# Interface edits in a nanobody designed against holo-[acyl-carrier-protein] synthase

Target, holo-[acyl-carrier-protein] synthase from a Nitrospirota bacterium: MILGVGVDIVSNQRIEEAVQTFDAFLERIYTKDEIAYCYKRAKPYPSLAARFAAKEAMIKAIPSCEAIPMTEIEVVVEDNGQPSIQPGKTLKEELDKAGATAVHLSISHEKSYSVAYIVIEKTG

Starting nanobody: QVQLVESGGGLVQAGGSLRLSCAASGRISSRRSIGWFRQAPGKEREFVAVVSWGNGITDYAHSVKGRFTISRDNAKNTVYLQMNSLKPEDTAVYYCAVTERMYLIFDADYWGQGTQVTVSS

The predicted pose of the binder on its target:
């Protein structure tokens, strides 16, 4: 059973502008590991934008999580290259309350934009 | 739809203070943020300050950090910008804006009409 669905699209340029404009942008939105991963790339902004989109899509998929810090919605890359959500403690508690049994993430990006799509499942 | 009304602008001497208000009509969800932008004659609109409606987290442009303070009053559906130690370069029309994405406020959903702030030397 699908508990929720969320999608978000983010301009790569707007993320670059945010990084340049706000001292705290990176630390307030991303975990240390997400920052490290994105900055191994020649241009980090598509990867940062994709993660921003994933966090926004997660909130759209389960609106009860809208007050949760963005760092609780951590994107990790598995050994096979697939991205997934590693929830922080508070997000995990909210997912458990909702009866969520799986969170699926898909990311795509190109030169100008990044998009993320979240599907949340509930067994039963 | 949210309507935004700015007030509190005016003429002030350098070194003085002003407090701007942005009153919002309608409900603002906790995911939204309200920010201030300014536009001086012949210049592009620039970011000033932003506050998250739900958790009260704030951020500021480097040029105003330490001099300006943004705050919110959820009960009055209002955001304030306290501007201290004003300089002539702070002269601009100040706009209030609402967005779902705190740090991407240039993609704001709603804008106010603006209020003029003039700082004389």
């Amino acid at each position: 059973m699908i508990l929720g669905v969320g999608v978000d699209i983010v301009s790569n340029q707007r993320i670059e502008e945010a990084v340049q404009t706000f001292d705290a942008f990176l630390e307030r939105i991303y975990t240390k590991d997400e920052i490290a991963y994105c900055y191994k790339r020649a241009k980090p902004y598509p990867s940062l934008a994709a993660r921003f989109a994933a966090k926004e899509a997660m909130i759209k998929a389960i609106p009860s999580c809208e007050a949760i810090p963005m760092t609780e919605i951590e994107v990790v890359v598995e050994d096979n290259g697939q991205p997934s959500i590693q929830p922080g403690k508070t997000l995990k508690e909210e997912l458990d309350k909702a009866g969520a049994t799986a969170v699926h993430l898909s990311i795509s990006h190109e030169k100008s934009y990044s998009v993320a799509y979240i599907v949340i499942e509930k067994t039963g | 739809q949210v309507q935004l009304v700015e007030s509190g602008g005016g003429l002030v001497q350098a070194g003085g203070s002003l407090r701007l208000s942005c009153a919002a009509s309608g409900r603002i969800s906790s995911r939204r943020s309200i920010g201030w932008f300014r536009q001086a004659p012949g210049k592009e609109r620039e970011f000033v300050a932003v506050v998250s409606w739900g958790n009260g987290i704030t951020d500021y442009a480097h040029s105003v950090k330490g001099r300006f303070t943004i705050s919110r009053d959820n009960a009055k559906n209002t955001v304030y910008l306290q501007m201290n130690s004003l300089k002539p370069e702070d002269t601009a029309v100040y706009y209030c804006a609402v967005t779902e994405r705190m740090y991407l406020i240039f993609d704001a959903d709603y804008w106010g009409q603006g209020t003029q702030v003039t700082v004389s030397s």

The largely helical site combined a hydrophobic patch (target F22, F25, I29 and F52) with basic residues (target R14 and R28) and acidic ones (target D8, E56 and E66). Nanobody Y103 and L104 lay against the patch, while its R31, D59, R101 and D107 formed salt bridges.

Binding was never measured; all structures and outcomes here are computed predictions. Numbering is sequential along each chain, and residues not labelled as the target's belong to the nanobody.

## Round 1: S29P and S30Y

S29P and S30Y, both in CDR1, increased predicted affinity and were carried forward. S30 had hydrogen-bonded to target E66, whereas the tyrosine rested against target E66 and A67, plausibly burying more surface. Position 29 made no lasting contact, though proline may have stiffened the loop. R101 lost its hydrogen bond to the target I9 backbone.

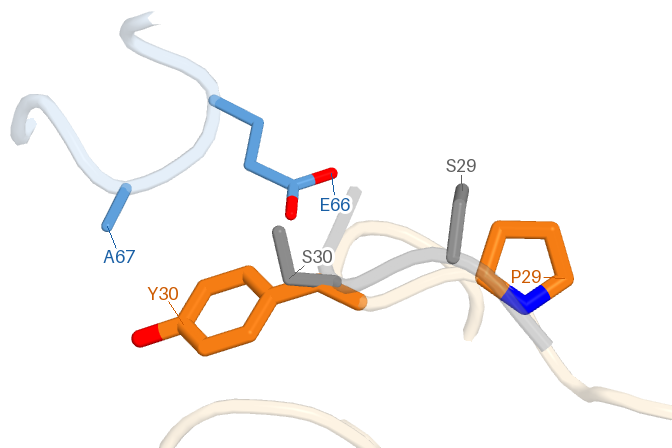
S30Y and S29P, with old side chains in gray, new ones in orange and target E66 and A67 in blue. Throughout, dashed lines are the polar contacts of just the one model drawn; the discussion ignores those that don't recur across predictions.

## Round 2: D59Y and F106L

With D59Y in CDR2 and F106L in CDR3, the design scored far below the running best. D59 had touched target F22 and paired with target R28, while F106 had only grazed target R14 and E17. The variant could not be placed reliably, so its contacts offered no explanation.

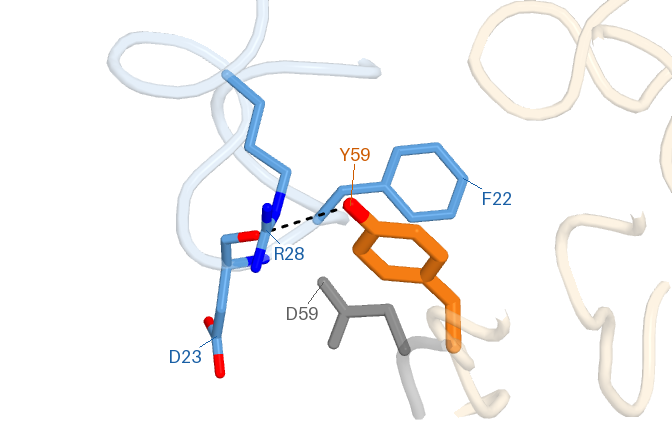
D59Y with target F22, D23 and R28.

## Round 3: S33A and F106G

S33A in CDR1 and F106G were expected to enhance affinity, and both were kept. Position 33 had no stable contact before or after. Glycine replaced a scarcely engaged ring and hydrogen-bonded to target R14 through its backbone, and R101 regained its bond to target I9. A more flexible CDR3 may have settled closer to the surface.

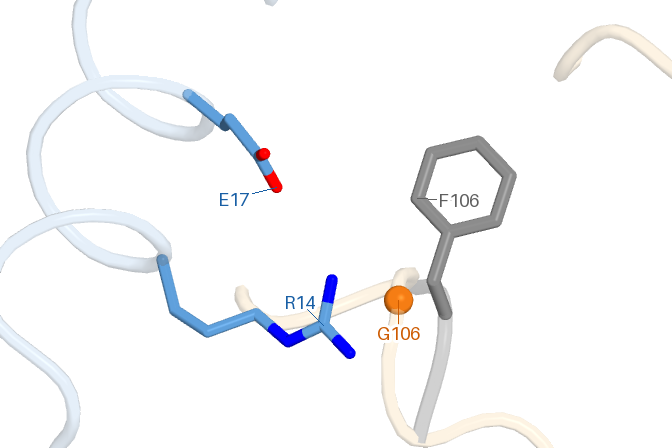
F106G with target R14 and E17.

## Round 4: R31K and D107N

Predicted affinity decreased with R31K in CDR1 and D107N in CDR3. R31 had bridged to target E56 and lain against target I59 and E66; the shorter lysine only brushed target I59. Neutral N107 reduced the salt bridge with target R14 to a hydrogen bond. R101 also left target D8 and I9 for target E56.

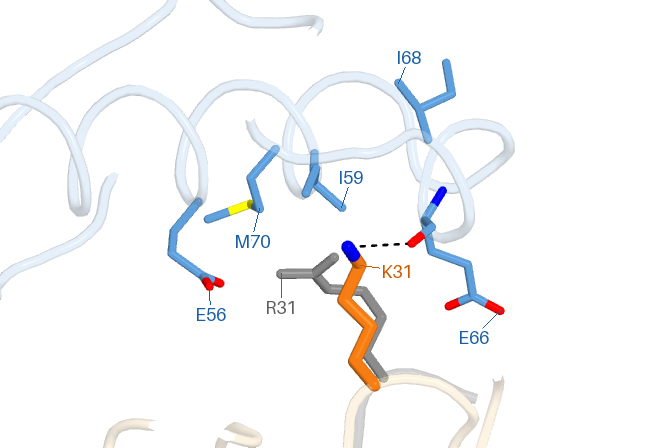
R31K with target E56, I59 and E66.

## Round 5: D59A and R101Y

D59A and the CDR3 edit R101Y left predicted affinity about the same and were not kept. Alanine still touched target F22 but could not pair with target R28. Tyrosine gave up the polar links to target D8 and I9, retained target F52 and reached target I29. Added hydrophobic contact may have offset the two lost salt bridges.

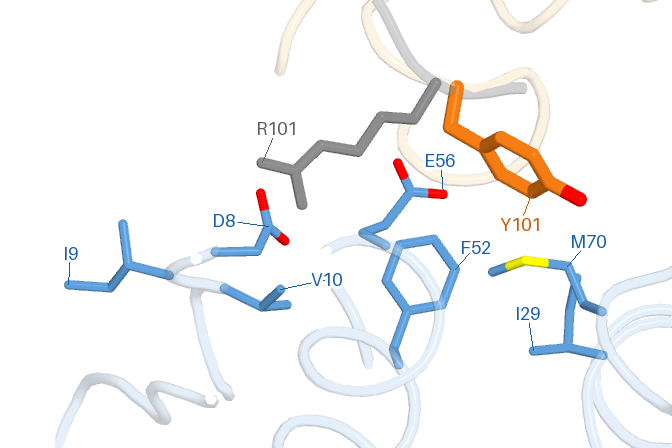
R101Y with target D8, I9, I29 and F52.

## Round 6: R101L and G106M

R101L with G106M sharply decreased predicted affinity. Leucine retained only target F52, losing target D8 and I9 without the extra contact that tyrosine had made. Methionine lost the backbone bond to target R14 and merely skimmed the surface. Both edits apparently gave up polar contacts for little in return.

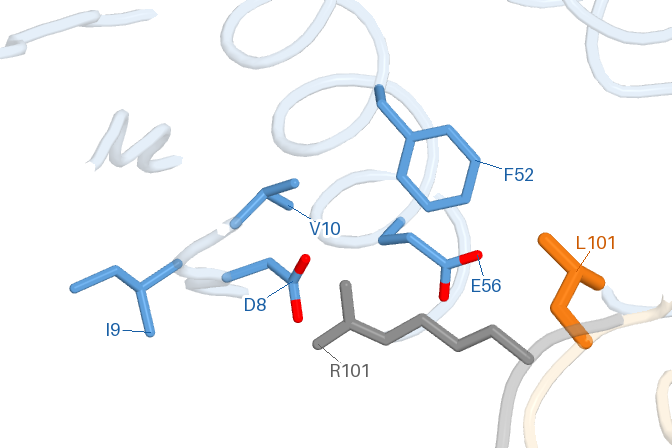
R101L with target D8, I9 and F52.

## Round 7: R31H and D107L

The R31H and D107L variant scored far below the running best. Histidine hardly reached target E66 and leucine hardly reached target R14, so both positions lost their salt bridges. The hydrogen bonds from R101 to target I9 and from G106 to target R14 also disappeared, suggesting a wider disturbance, although R101 gained a bridge to target E56.

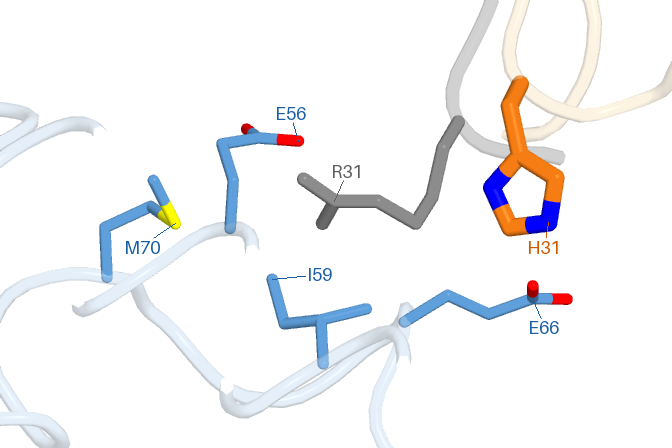
R31H with target E56, I59 and E66.

## Round 8: Y103W and G106D

Y103W and G106D, both in CDR3, were expected to reduce affinity greatly. Tryptophan covered target F22, F25, R28 and I29 as tyrosine had, but lacked its hydrogen bond to target R28. D106 traded the backbone bond for a salt bridge with target R14, placing negative charge beside target E17, a likely penalty. The D59 bridge to target R28 and the R101 bond to target I9 were also lost.

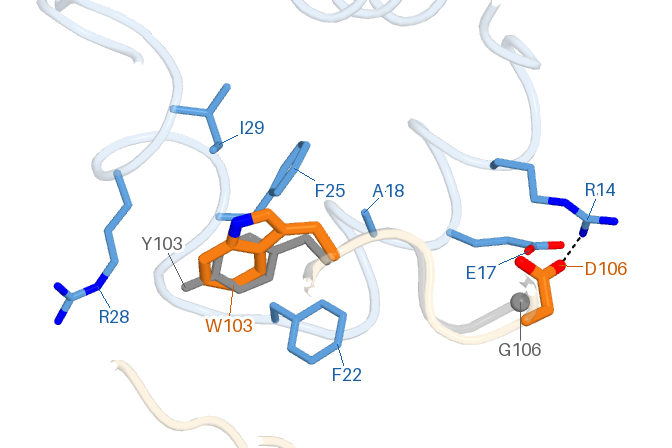
Y103W and G106D with target R14, E17, F22, F25, R28 and I29.

## Round 9: Y103F and G106R

Predicted affinity decreased steeply with Y103F and G106R, and no dependable binding geometry emerged. Phenylalanine lacks the hydroxyl that presumably bonded to target R28, and arginine put a bulky positive group where glycine had met target R14. Either could have contributed.

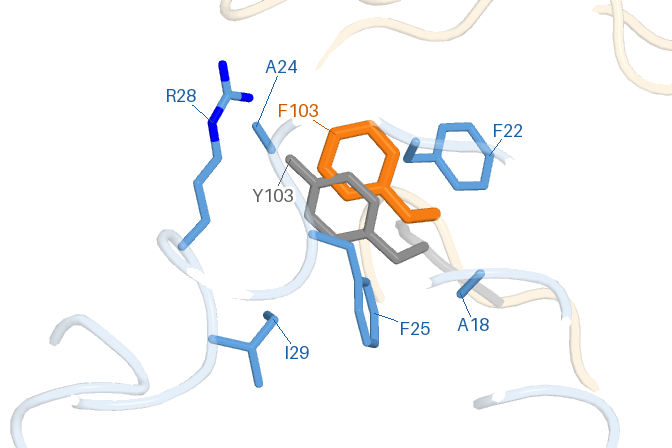
Y103F with target F22, F25, R28 and I29.

## Round 10: R101F and Y103F

R101F combined with Y103F scored far below the running best. The modelled complex was too uncertain to assign contacts. Both edits removed polar groups, at positions that had engaged target D8, I9 and R28, suggesting that aromatic bulk alone was insufficient across the pair.

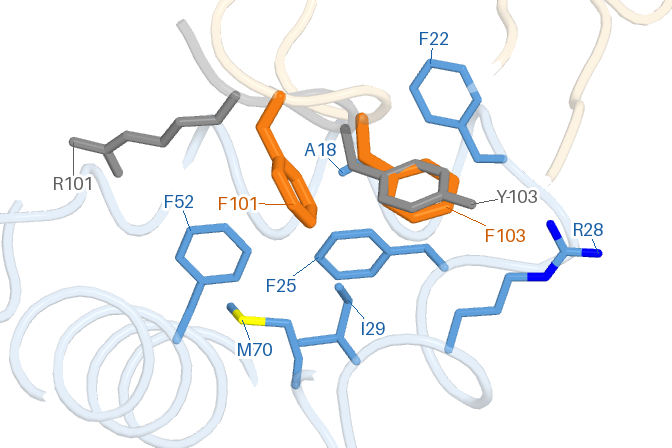
Y103F and R101F with target F22, F25, R28, I29 and F52.

## Round 11: R31H and I57L

R31H and the CDR2 edit I57L decreased predicted affinity. Histidine held none of the arginine's contacts with target E56, I59 and E66. Leucine lay against target R28 as isoleucine had, but nearby D59 lost its salt bridge to that residue. A new contact between R101 and target E56 apparently did not compensate.

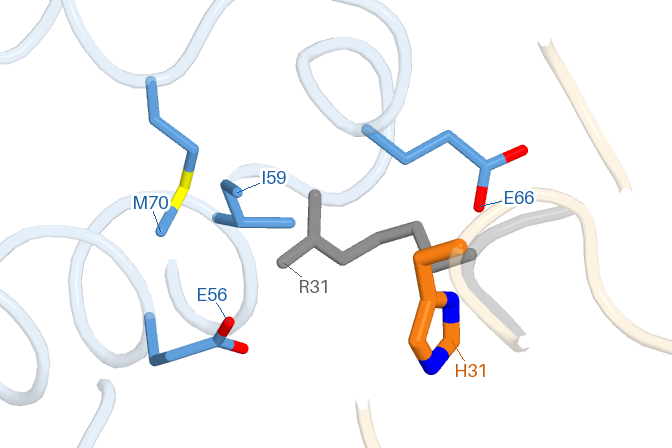
R31H with target E56, I59, E66 and M70.

## Round 12: R31K and D59N

Together, R31K and D59N were expected to reduce affinity severely. The original residues had formed salt bridges with target E56 and R28, respectively. Weakening both may have been too costly despite the conservative replacements, but the variant had no reliable placement to confirm this.

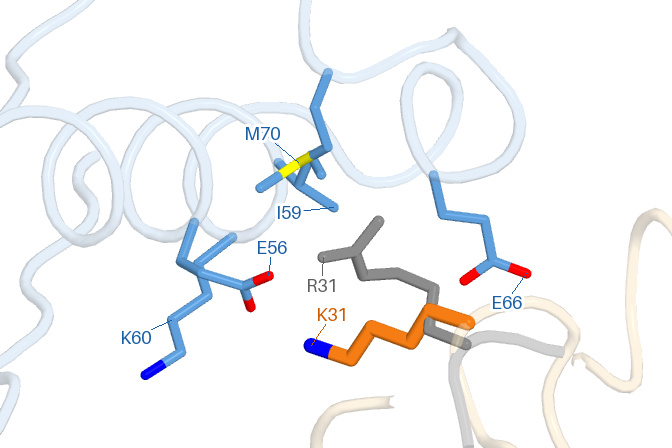
R31K with target E56, I59, K60 and E66.

## Round 13: Y30I and R101K

Y30I with R101K scored below the running best. Isoleucine still touched target E66 but no longer reached target A67. Lysine kept the salt bridge to target D8 and lay against target F52 and E56, yet lost the bond to the target I9 backbone. Preserving charge thus did not preserve all of arginine's contacts.

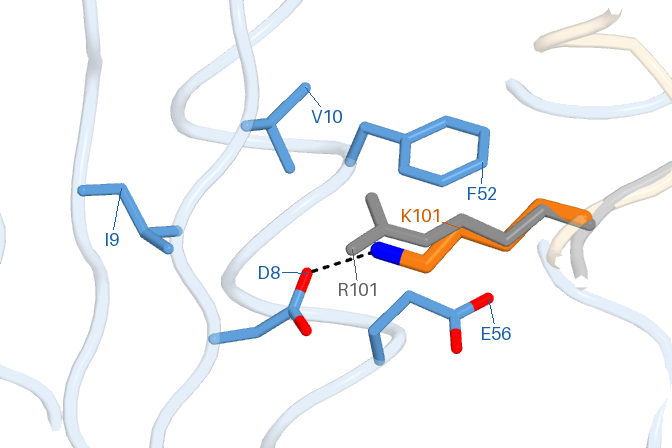
R101K with target D8, I9, F52 and E56.

## Round 14: T58Y and G106N

Predicted affinity decreased after T58Y in CDR2 and G106N. Position 58 went from a marginal contact with target R28 to a backbone hydrogen bond. Asparagine bonded to target E17, replacing glycine's backbone bond to target R14. The new bonds may have been worth less than the loop shape that glycine allowed.

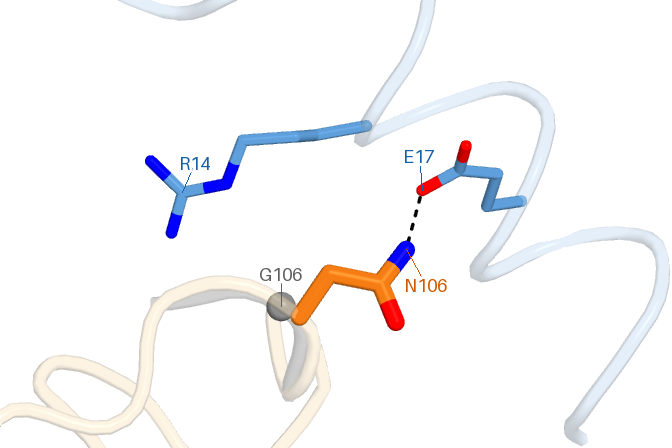
G106N with target R14 and E17.

## Round 15: D59I and L104Y

D59I and the CDR3 edit L104Y caused a large decrease in predicted affinity, leaving the nanobody's position uncertain. L104 had fitted against target R14 and F52, where tyrosine may have been too large. Isoleucine at position 59 also removed the charge that had paired with target R28.

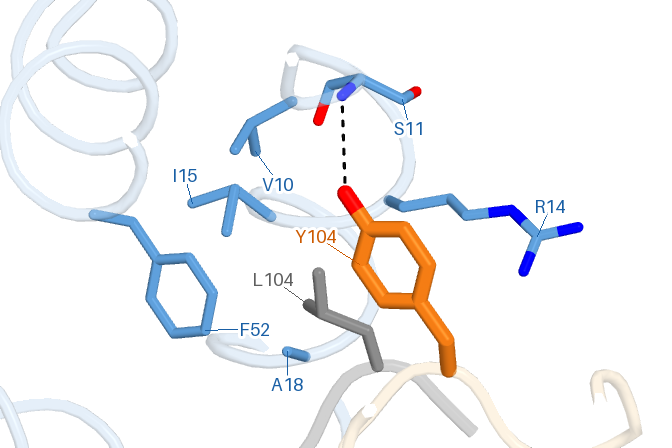
L104Y with target R14, I15, A18 and F52.

## Round 16: T99I and D107E

T99I and D107E, both in CDR3, scored above the running best and were carried forward. Position 99 made no persistent contact in either form. The longer E107 lay against target R14 in place of the aspartate's salt bridge, and R101 gained contact with target E56. These modest shifts did not clearly explain the gain.

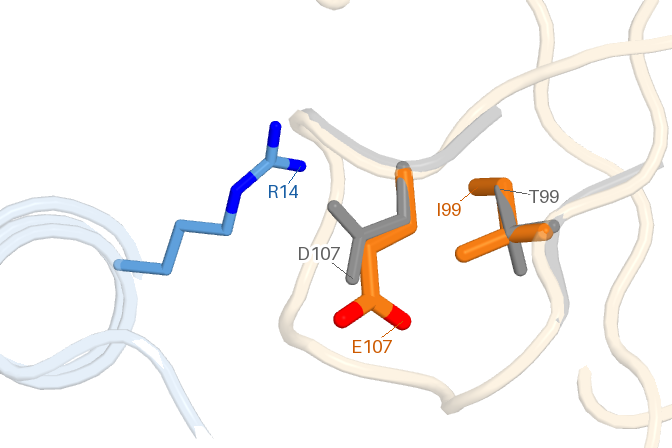
D107E and T99I with target R14.

## Round 17: R31Y and Y103R

R31Y with Y103R was expected to reduce affinity greatly, and no trustworthy complex was obtained. Tyrosine removed the charge facing target E56, at a position that by now also bonded to the target E66 backbone. Arginine introduced charge where Y103 had met target F22, F25 and I29, probably a poor fit beside target R28.

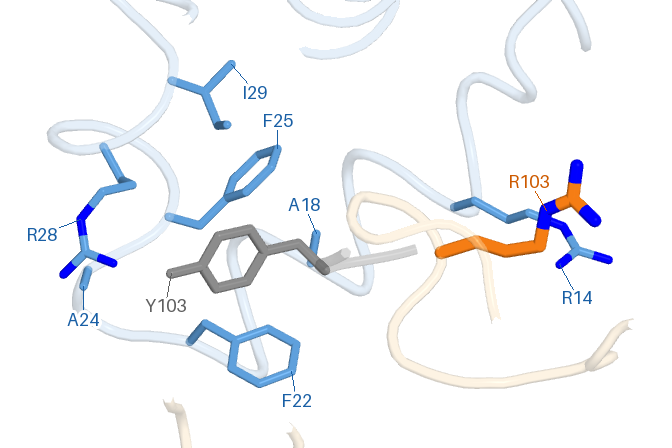
Y103R, laid onto the earlier design's pose, with target F22, F25, R28 and I29.

## Round 18: R32K and A108V

R32K in CDR1 and A108V in CDR3 scored about level with the running best and were not kept. Neither position held a steady contact before or after, consistent with the lack of effect. G106 lost its backbone bond to target R14 at no evident cost.

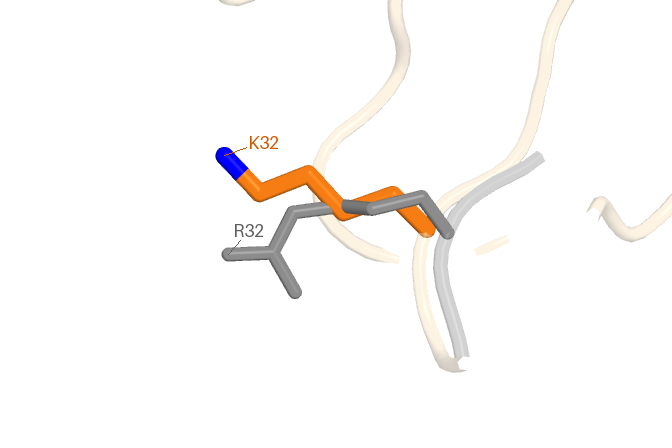
R32K, with no target residue close enough to be drawn.

## Final design

The overall best design came from round 16 and carried S29P, S30Y, S33A, T99I, F106G and D107E. It scored far above the start, and its interface was predicted with confidence.

Final sequence: QVQLVESGGGLVQAGGSLRLSCAASGRIPYRRAIGWFRQAPGKEREFVAVVSWGNGITDYAHSVKGRFTISRDNAKNTVYLQMNSLKPEDTAVYYCAVIERMYLIGEADYWGQGTQVTVSS

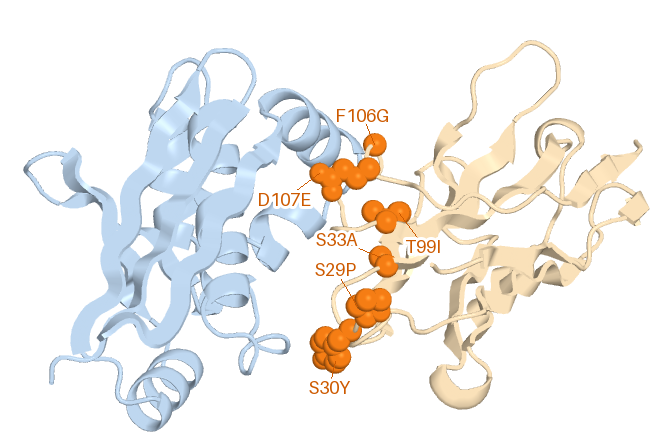
The final complex, with the target in pale blue, the nanobody in pale orange and side chains that differ from the start as orange spheres.

## What the predictions favored

Because edits came in pairs, preferences at single positions remain inferences. The predictions favored a tyrosine at 103, covering target F22, F25 and I29 while bonding to target R28. F47, V50 and I105 added contact with target F22, and L104 met target R14 and F52. Arginine was favored at 31, facing target E56: every pair that replaced R31 or Y103 lowered predicted affinity.

At 101, arginine linked target D8, I9 and F52, although tyrosine was tolerated alongside D59A. The best design also had tyrosine at 30 against target E66 and A67, with glycine at 106 and an acidic residue at 107 beside target R14. Salt bridges from 59 and 107 appeared dispensable, since the final design had neither.

The predictions argued against larger or charged residues at 106, bulkier ones at 59 or 104, and removing polar groups from 31, 101 or 103 without gaining contact in return.